# Reshaping a minibinder against a xylanase A domain

The starting design was a 79-residue minibinder that laid its fourth strand along an exposed strand of its target, the CBM-cenC domain of endo-1,4-beta-xylanase A from Thermotoga maritima. All structures and outcomes here are computed predictions, plausible but never measured.

Target sequence: MVATAKYGTPVIDGEIDEIWNTTEEIETKAVAMGSLDKNATAKVRVLWDENYLYVLAIVKDPVLNKDNSNPWEQDSVEIFIDENNHKTGYYEDDDAQFRVNYMNEQTFGTGGSPARFKTAVKLIEGGYIVEAAIKWKTIKPTPNTVIGFNIQVNDANEKGQRVGIISWSDPTNNSWRDPSKFGNLRLIK

Starting binder: MEEEGKKIVKKYLDKIDLDVDLDEIKLLTTRYDEKRKYLYLTFSANFPEFGELEVILRYKEENGELKLENPDLKLVKKK

Computed backbone of the complex, before any changes:
Amino acid sequence: MVATAKYGTPVIDGEIDEIWNTTEEIETKAVAMGSLDKNATAKVRVLWDENYLYVLAIVKDPVLNKDNSNPWEQDSVEIFIDENNHKTGYYEDDDAQFRVNYMNEQTFGTGGSPARFKTAVKLIEGGYIVEAAIKWKTIKPTPNTVIGFNIQVNDANEKGQRVGIISWSDPTNNSWRDPSKFGNLRLIK
Amino acid sequence: MEEEGKKIVKKYLDKIDLDVDLDEIKLLTTRYDEKRKYLYLTFSANFPEFGELEVILRYKEENGELKLENPDLKLVKKK
Repeated sequence: MVATAKYGTPVIDGEIDEIWNTTEEIETKAVAMGSLDKNATAKVRVLWDENYLYVLAIVKDPVLNKDNSNPWEQDSVEIFIDENNHKTGYYEDDDAQFRVNYMNEQTFGTGGSPARFKTAVKLIEGGYIVEAAIKWKTIKPTPNTVIGFNIQVNDANEKGQRVGIISWSDPTNNSWRDPSKFGNLRLIK
Repeated sequence: MEEEGKKIVKKYLDKIDLDVDLDEIKLLTTRYDEKRKYLYLTFSANFPEFGELEVILRYKEENGELKLENPDLKLVKKK
């Protein structure tokens, strides 16, 4: 999977600023659990600047639940970053997993930290909007830098059971432990 | 188990550049999920920049042994 992110600094407030229209839209179509016609998916745009990677996800998910005690089994978005793009079979120091649910509650897998993650969430008809900023840890990117990237949508039913896992690059549900499942994101001006 | 868990939590937080004294890490709860065969130890630490962070140590039980997996973290809003 290959995509581009334009240089730009949006405001993280749950409103879709016009600057988001300058950058490529990608879609979650890699199915690890469930199906594209039944389970939550997202249309996604990515921006970057010297300080942050910025992610917009417009999530189609008509049934929202966060009752499960496991955050990864709640209706949520997970963002995965491999800053040096080594795509090793295990997380290195530059690899990180960030999660935010539809109520803007933040959780973190390996390498993720609240010191690096800003989020806003807005409920809309049939789903929710996530805006996120992730502070760079190991690189200071320049135009044409390529990073490893994935974004995953977790879909919980009304009973609090996870029934969908659909991402941009990983049909195997292994992004939480294996950066080789990430796609390539080119940071452009 | 509590003291060993605090040391594990401290070591992990250092790896992600979150500084806290060992004495400020508190065990909140212990939970065993019989169906999934997981033991969860939830610790708490407070940070001026963003508030309370819960650190969940996860031990998978296999063949009578507990294997520590990477923790999951939860930000608890202070407001």

Binder Leu73 and Leu75 paired backbone to backbone with target Phe108 and Gln106. Nearby, binder Asp72 lay against target Trp72 and formed a salt bridge with target Arg99. The binder's Phe50 and Leu53 covered target Pro114, its first helix met target Gly111, and its Arg36 paired with target Glu73.

## Round 1: aspartate 17 to glutamate, leucine 53 to phenylalanine, leucine 73 to isoleucine

With these swaps, the binder was predicted to bind far worse. The pose shifted, and Ile73 lost the backbone hydrogen bond to target Phe108, a residue that binder Phe53 now touched. Isoleucine's branching or phenylalanine's bulk may have disturbed the strand pairing, but neither was tested alone.

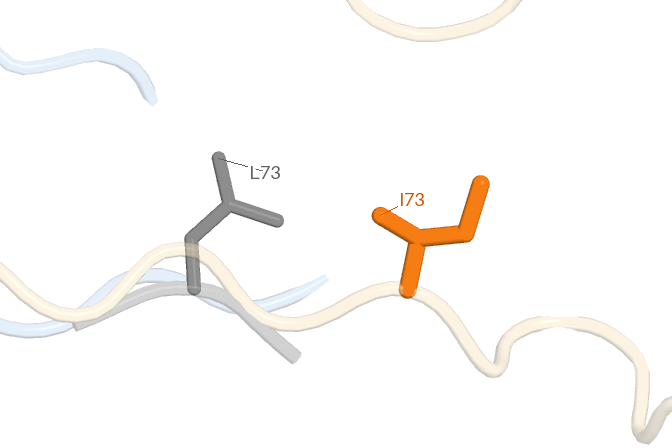
Leucine 73 to isoleucine, old binder overlaid on the new pose: old side chain gray, new orange, and target residues, elsewhere blue, too distant to draw. Dashes in these pictures mark polar contacts in a single prediction; the text goes by what most predictions agree on, which may be fewer bonds.

## Round 2: arginine 31 to tyrosine

Swapping in tyrosine left a weaker predicted binder. On the first strand, Arg31 had grazed target Ser69 and Asn70, whereas tyrosine found no steady partner. Binder Arg36 also lost its salt bridge, so this polar patch may suit a flexible, charged side chain.

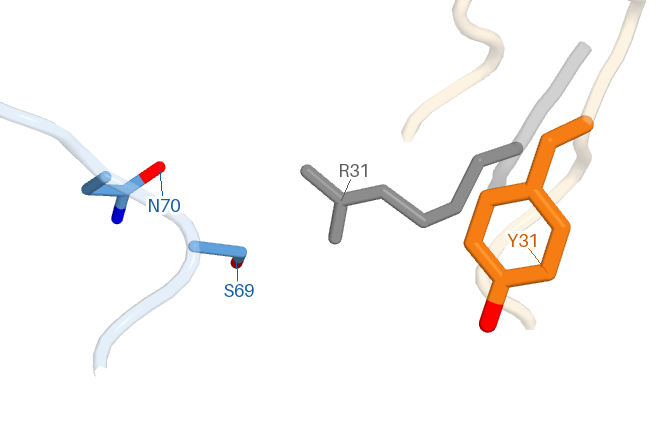
Arginine 31 to tyrosine, with target Ser69 and Asn70.

## Round 3: tyrosine 12 to phenylalanine, proline 71 to alanine, lysine 74 to valine

The predicted advantage went to the variant, which became the working design. Phe12 gave up tyrosine's hydrogen bond to target Gly111, Ala71 stayed in light contact, and Val74 rested on target Thr107 as lysine had. Elsewhere, binder Leu18 reached target Pro114 and binder Tyr40 hydrogen-bonded to target Asn70. Removing proline and adding valine could both have steadied the pairing strand, though no single swap could be credited.

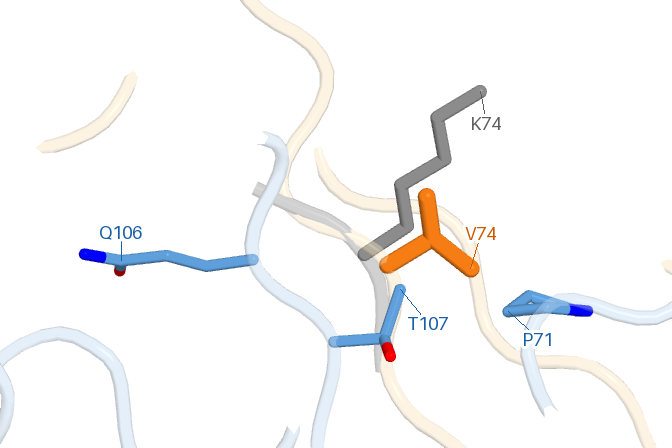
Lysine 74 to valine, with target Pro71, Gln106 and Thr107.

## Round 4: glutamate 69 to leucine

Modelled binding was essentially untouched. Glutamate had leaned on target Trp176 from the fourth strand, while leucine only brushed it. Extra hydrophobicity apparently bought nothing, and Glu69 stayed.

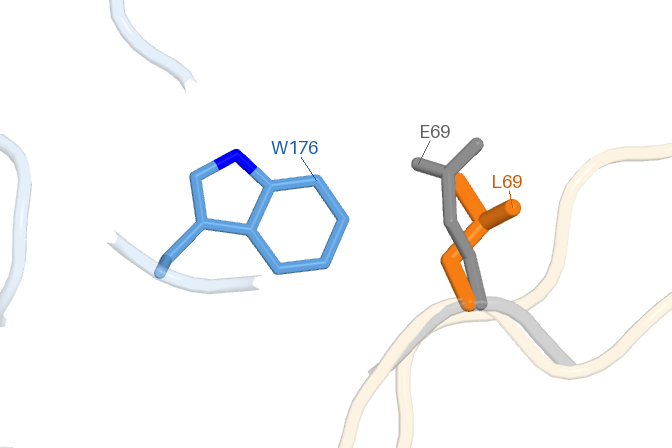
Glutamate 69 to leucine, with target Trp176.

## Round 5: leucine 28 to isoleucine, leucine 53 to valine, lysine 79 to arginine

The prediction was that these swaps left binding about the same, and they were dropped. Neither the two strand positions nor the terminal residue held a steady target contact, before or after.

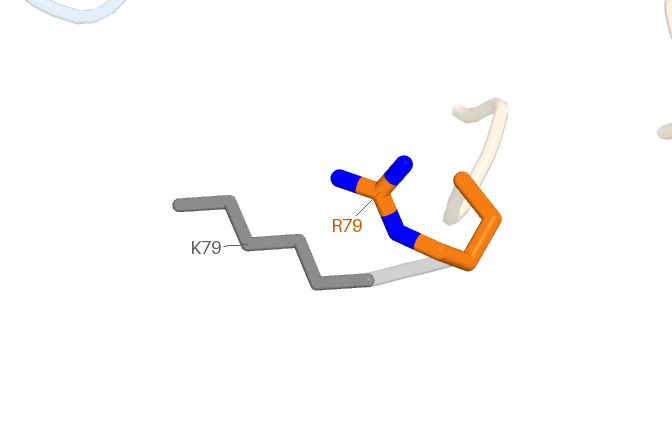
Lysine 79 to arginine, old binder overlaid on the new pose, with no target residue in range.

## Round 6: leucine 18 to isoleucine

Association was slightly favored in the prediction, and Ile18 was kept. Both isomers reached from a binder loop onto target Pro114, while binder Ile16 lost its contact with target Gly111. The contacts did not explain the small gain.

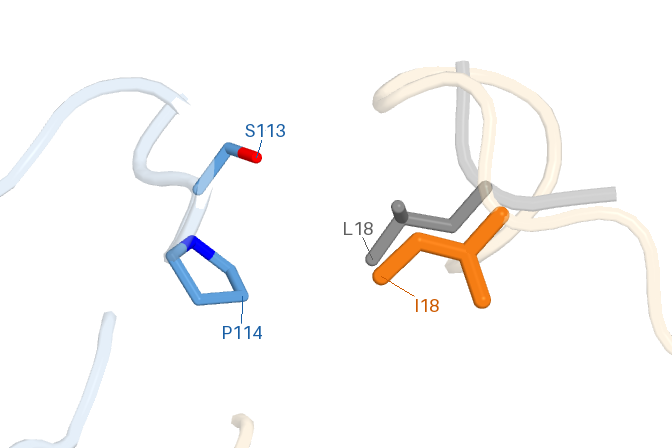
Leucine 18 to isoleucine, with target Ser113 and Pro114.

## Round 7: arginine 58 to methionine

With methionine in place, the binder was expected to bind about as well. Either side chain only skimmed target Trp72 and Trp176 from the third strand, suggesting that the charge mattered little. Arg58 remained.

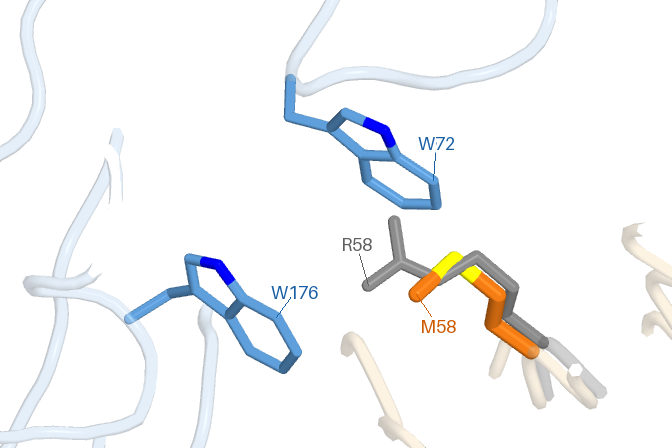
Arginine 58 to methionine, with target Trp72 and Trp176.

## Round 8: lysine 77 to threonine

Threonine gave a comparable predicted binder and was not adopted. In the binder's tail, Lys77 had hydrogen-bonded to the backbone of target Met103 and Asn104. Threonine made no lasting contact, but binder Lys78 gained a salt bridge to target Glu105, perhaps compensating.

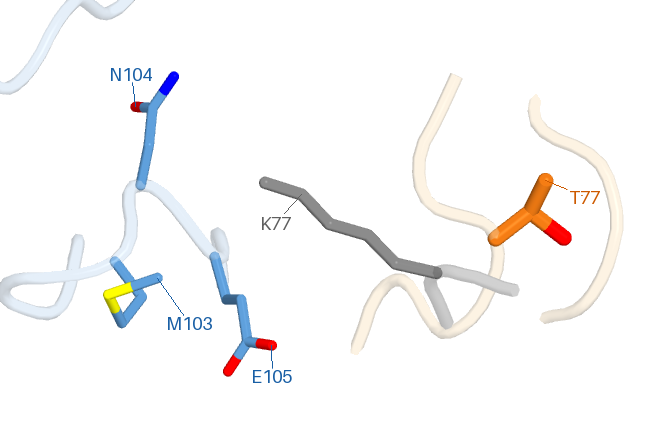
Lysine 77 to threonine, with target Met103, Asn104 and Glu105.

## Round 9: isoleucine 16 to tyrosine, arginine 36 to histidine, aspartate 72 to methionine

The working design held a large predicted advantage. The variant could not be placed reliably, so its contacts were unknown. The swaps removed the charged partners of target Glu73 and Arg99 and enlarged the helix residue that had touched target Ser113. Any of these could have been responsible.

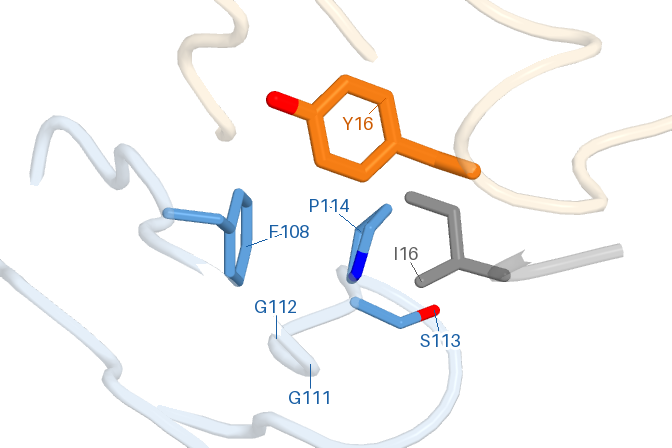
Isoleucine 16 to tyrosine, with target Phe108 and Gly111 through Pro114.

## Round 10: asparagine 70 to tyrosine

Computed binding improved slightly, and Tyr70 joined the working design. On the fourth strand, asparagine had rested against target Trp176. Tyrosine kept that contact, added target Trp72 and Gly109, and hydrogen-bonded to target Gln97 and Arg99. A ring with a polar tip seemed well matched to this mix of aromatic and polar groups.

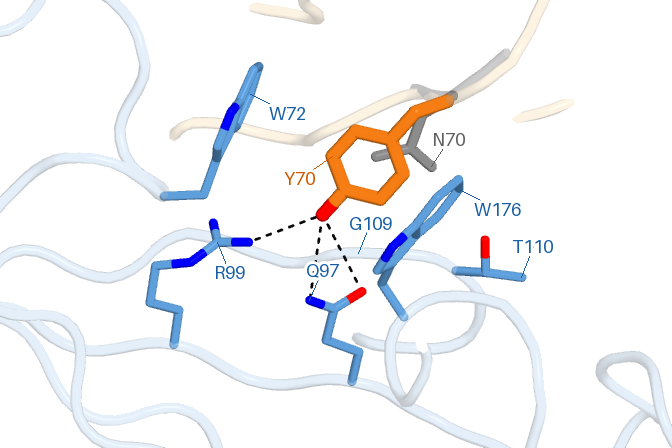
Asparagine 70 to tyrosine, with target Trp72, Gln97, Arg99 and Trp176.

## Round 11: leucine 68 to phenylalanine

The expectation was little change in binding, and Leu68 stayed. Neither residue engaged the target from this end of the fourth strand. Binder Leu75 lost its backbone hydrogen bond, possibly offset by new packing from the helix.

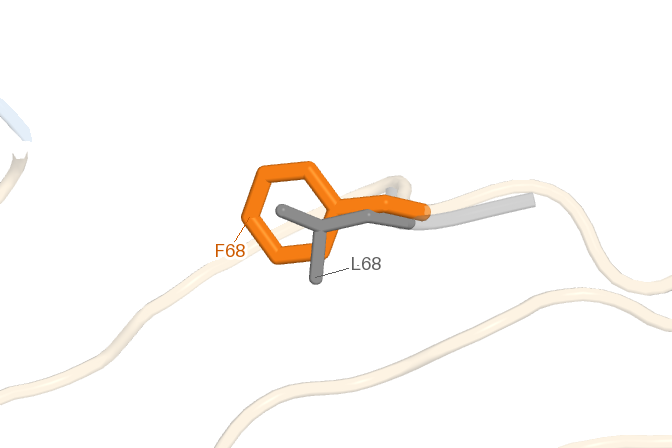
Leucine 68 to phenylalanine, with no target residue near enough to draw.

## Round 12: phenylalanine 50 to tyrosine, arginine 58 to methionine, glutamate 62 to isoleucine

Predicted association was on par with the working design, so these third-strand swaps were set aside. Tyr50 stayed on target Pro114 but traded packing against target Ala115 for a hydrogen bond to its backbone. Position 58 remained marginal, and position 62 still had no steady partner.

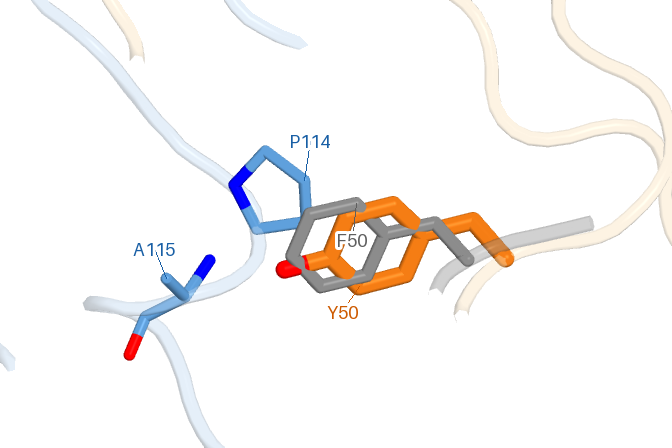
Phenylalanine 50 to tyrosine, with target Pro114 and Ala115.

## Round 13: alanine 71 to tyrosine

With this tyrosine, the binder was predicted to bind much the same. The ring settled on target Thr110, which alanine had only grazed, but binder Ile18 and Leu73 came off target Pro114. Gains and losses may have cancelled, and Ala71 was retained.

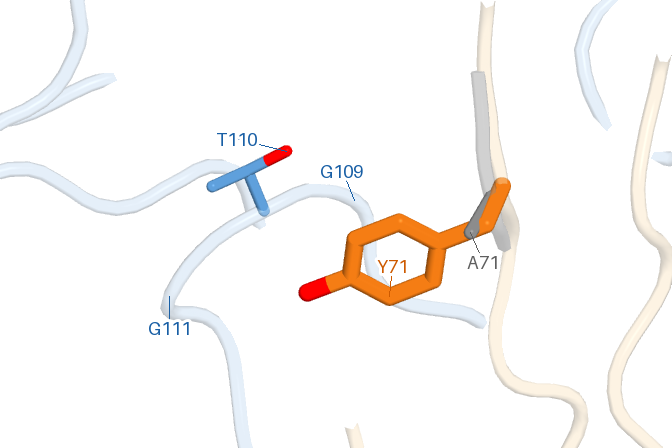
Alanine 71 to tyrosine, with target Gly109, Thr110 and Gly111.

## Round 14: phenylalanine 12 to tryptophan, phenylalanine 50 to tyrosine, leucine 73 to histidine

These swaps left a far weaker binder in the model. Trp12 gained packing against target Gly109 and Thr110. His73 kept the backbone bond to target Phe108 but lost target Pro114, as did binder Ile18. Since Tyr50 had been tolerated in round 12, suspicion fell on the bulky tryptophan or on a polar histidine in a hydrophobic site.

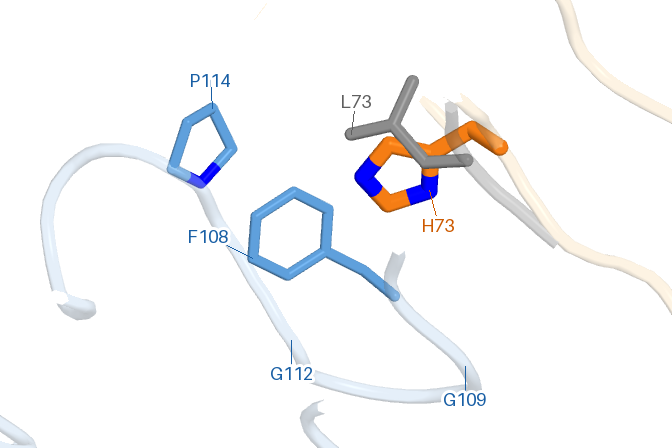
Leucine 73 to histidine, with target Phe108, Gly109, Gly112 and Pro114.

## Round 15: lysine 78 to proline

The predicted result was a tie, and Lys78 stayed. Neither tail residue held the target. Binder Leu75 again lost its backbone bond to target Gln106 without evident cost.

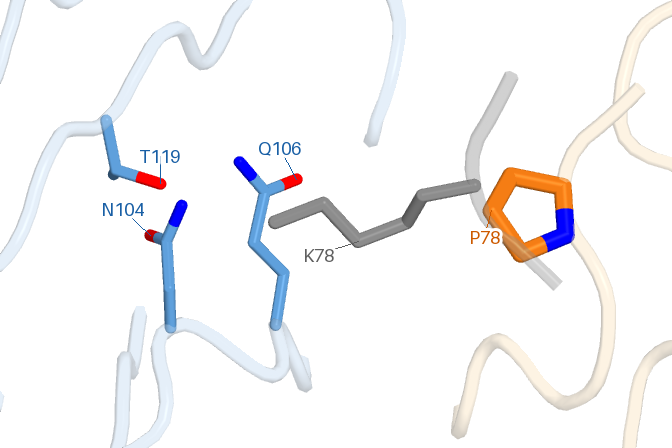
Lysine 78 to proline, with target Asn104, Gln106 and Thr119.

## Round 16: arginine 58 to methionine, leucine 73 to tryptophan, leucine 75 to glutamate

Modelled binding was severely compromised. Trp73 kept leucine's contacts and added target Gly112 and Ser113, but Glu75 lost the bond to target Gln106 and scarcely reached target Pro114. Binder Ile18 also left that proline. Met58 alone had been neutral, so crowding at 73 or a charge beside the hydrophobic patch seemed the likelier cause.

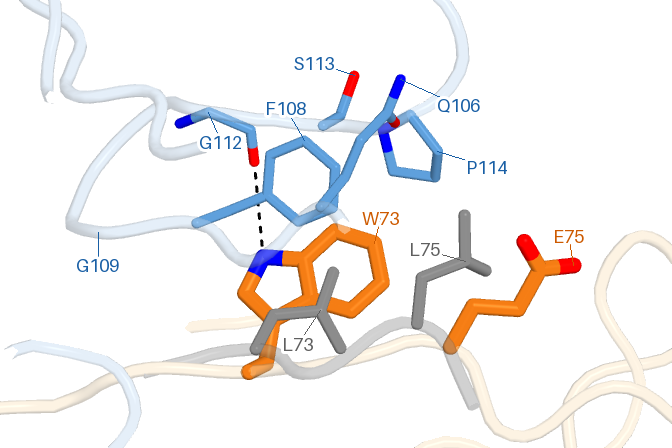
Leucine 73 to tryptophan and leucine 75 to glutamate, with target Gln106, Phe108, Gly112 and Pro114.

## Round 17: leucine 41 to methionine, leucine 53 to isoleucine, tyrosine 70 to histidine

The prediction was that these swaps weakened binding. Positions 41 and 53 made no steady target contact either way. His70 retained target Gln97 and Trp176 but lost target Trp72, Arg99 and Gly109. The smaller ring probably filled the site less well, although the other swaps may have acted through the fold.

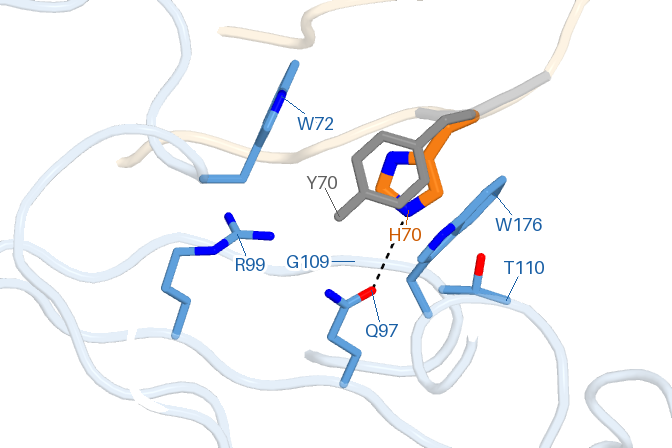
Tyrosine 70 to histidine, with target Trp72, Gln97, Arg99 and Trp176.

## The final design

The best design was that of round 10, carrying Phe12, Ile18, Tyr70, Ala71 and Val74. It was predicted to bind far better than the start.

Final binder: MEEEGKKIVKKFLDKIDIDVDLDEIKLLTTRYDEKRKYLYLTFSANFPEFGELEVILRYKEENGELKLEYADLVLVKKK

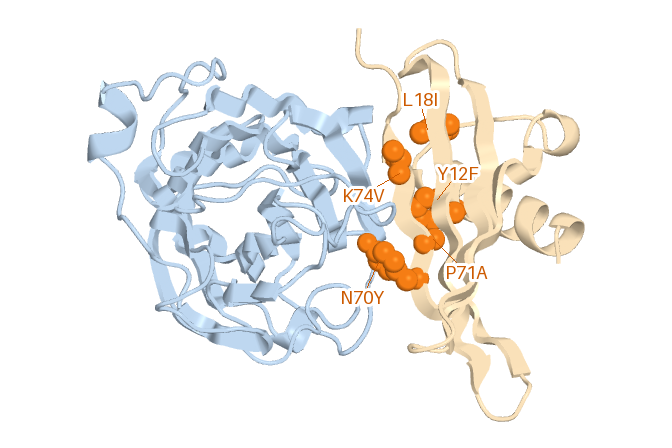
The final complex, target pale blue and binder pale orange, with side chains changed from the start as orange spheres.

## What this target wants

The predictions favored a binder strand paired with target Gln106 to Phe108, with leucines at 73 and 75. Together with binder Ile18 and Phe50, these gave target Pro114 a hydrophobic cover. Binder Ala71 and Val74 were favored as a set with Phe12. Around target Trp72 and Arg99, the preference was for a hydrogen-bonding aromatic at binder position 70, where tyrosine did best. The favored designs also kept binder Asp72 and Arg36 for salt bridges, and binder Arg31 beside target Ser69 and Asn70.

The predictions argued against tyrosine at binder position 31. They also disfavored every variant that replaced binder Leu73, put a charge at 75 or removed both salt-bridging side chains, although those swaps always came with others. Changes to the tail or to marginal positions such as 58 offered little, and extra contacts from a larger side chain were no guarantee of better predicted binding.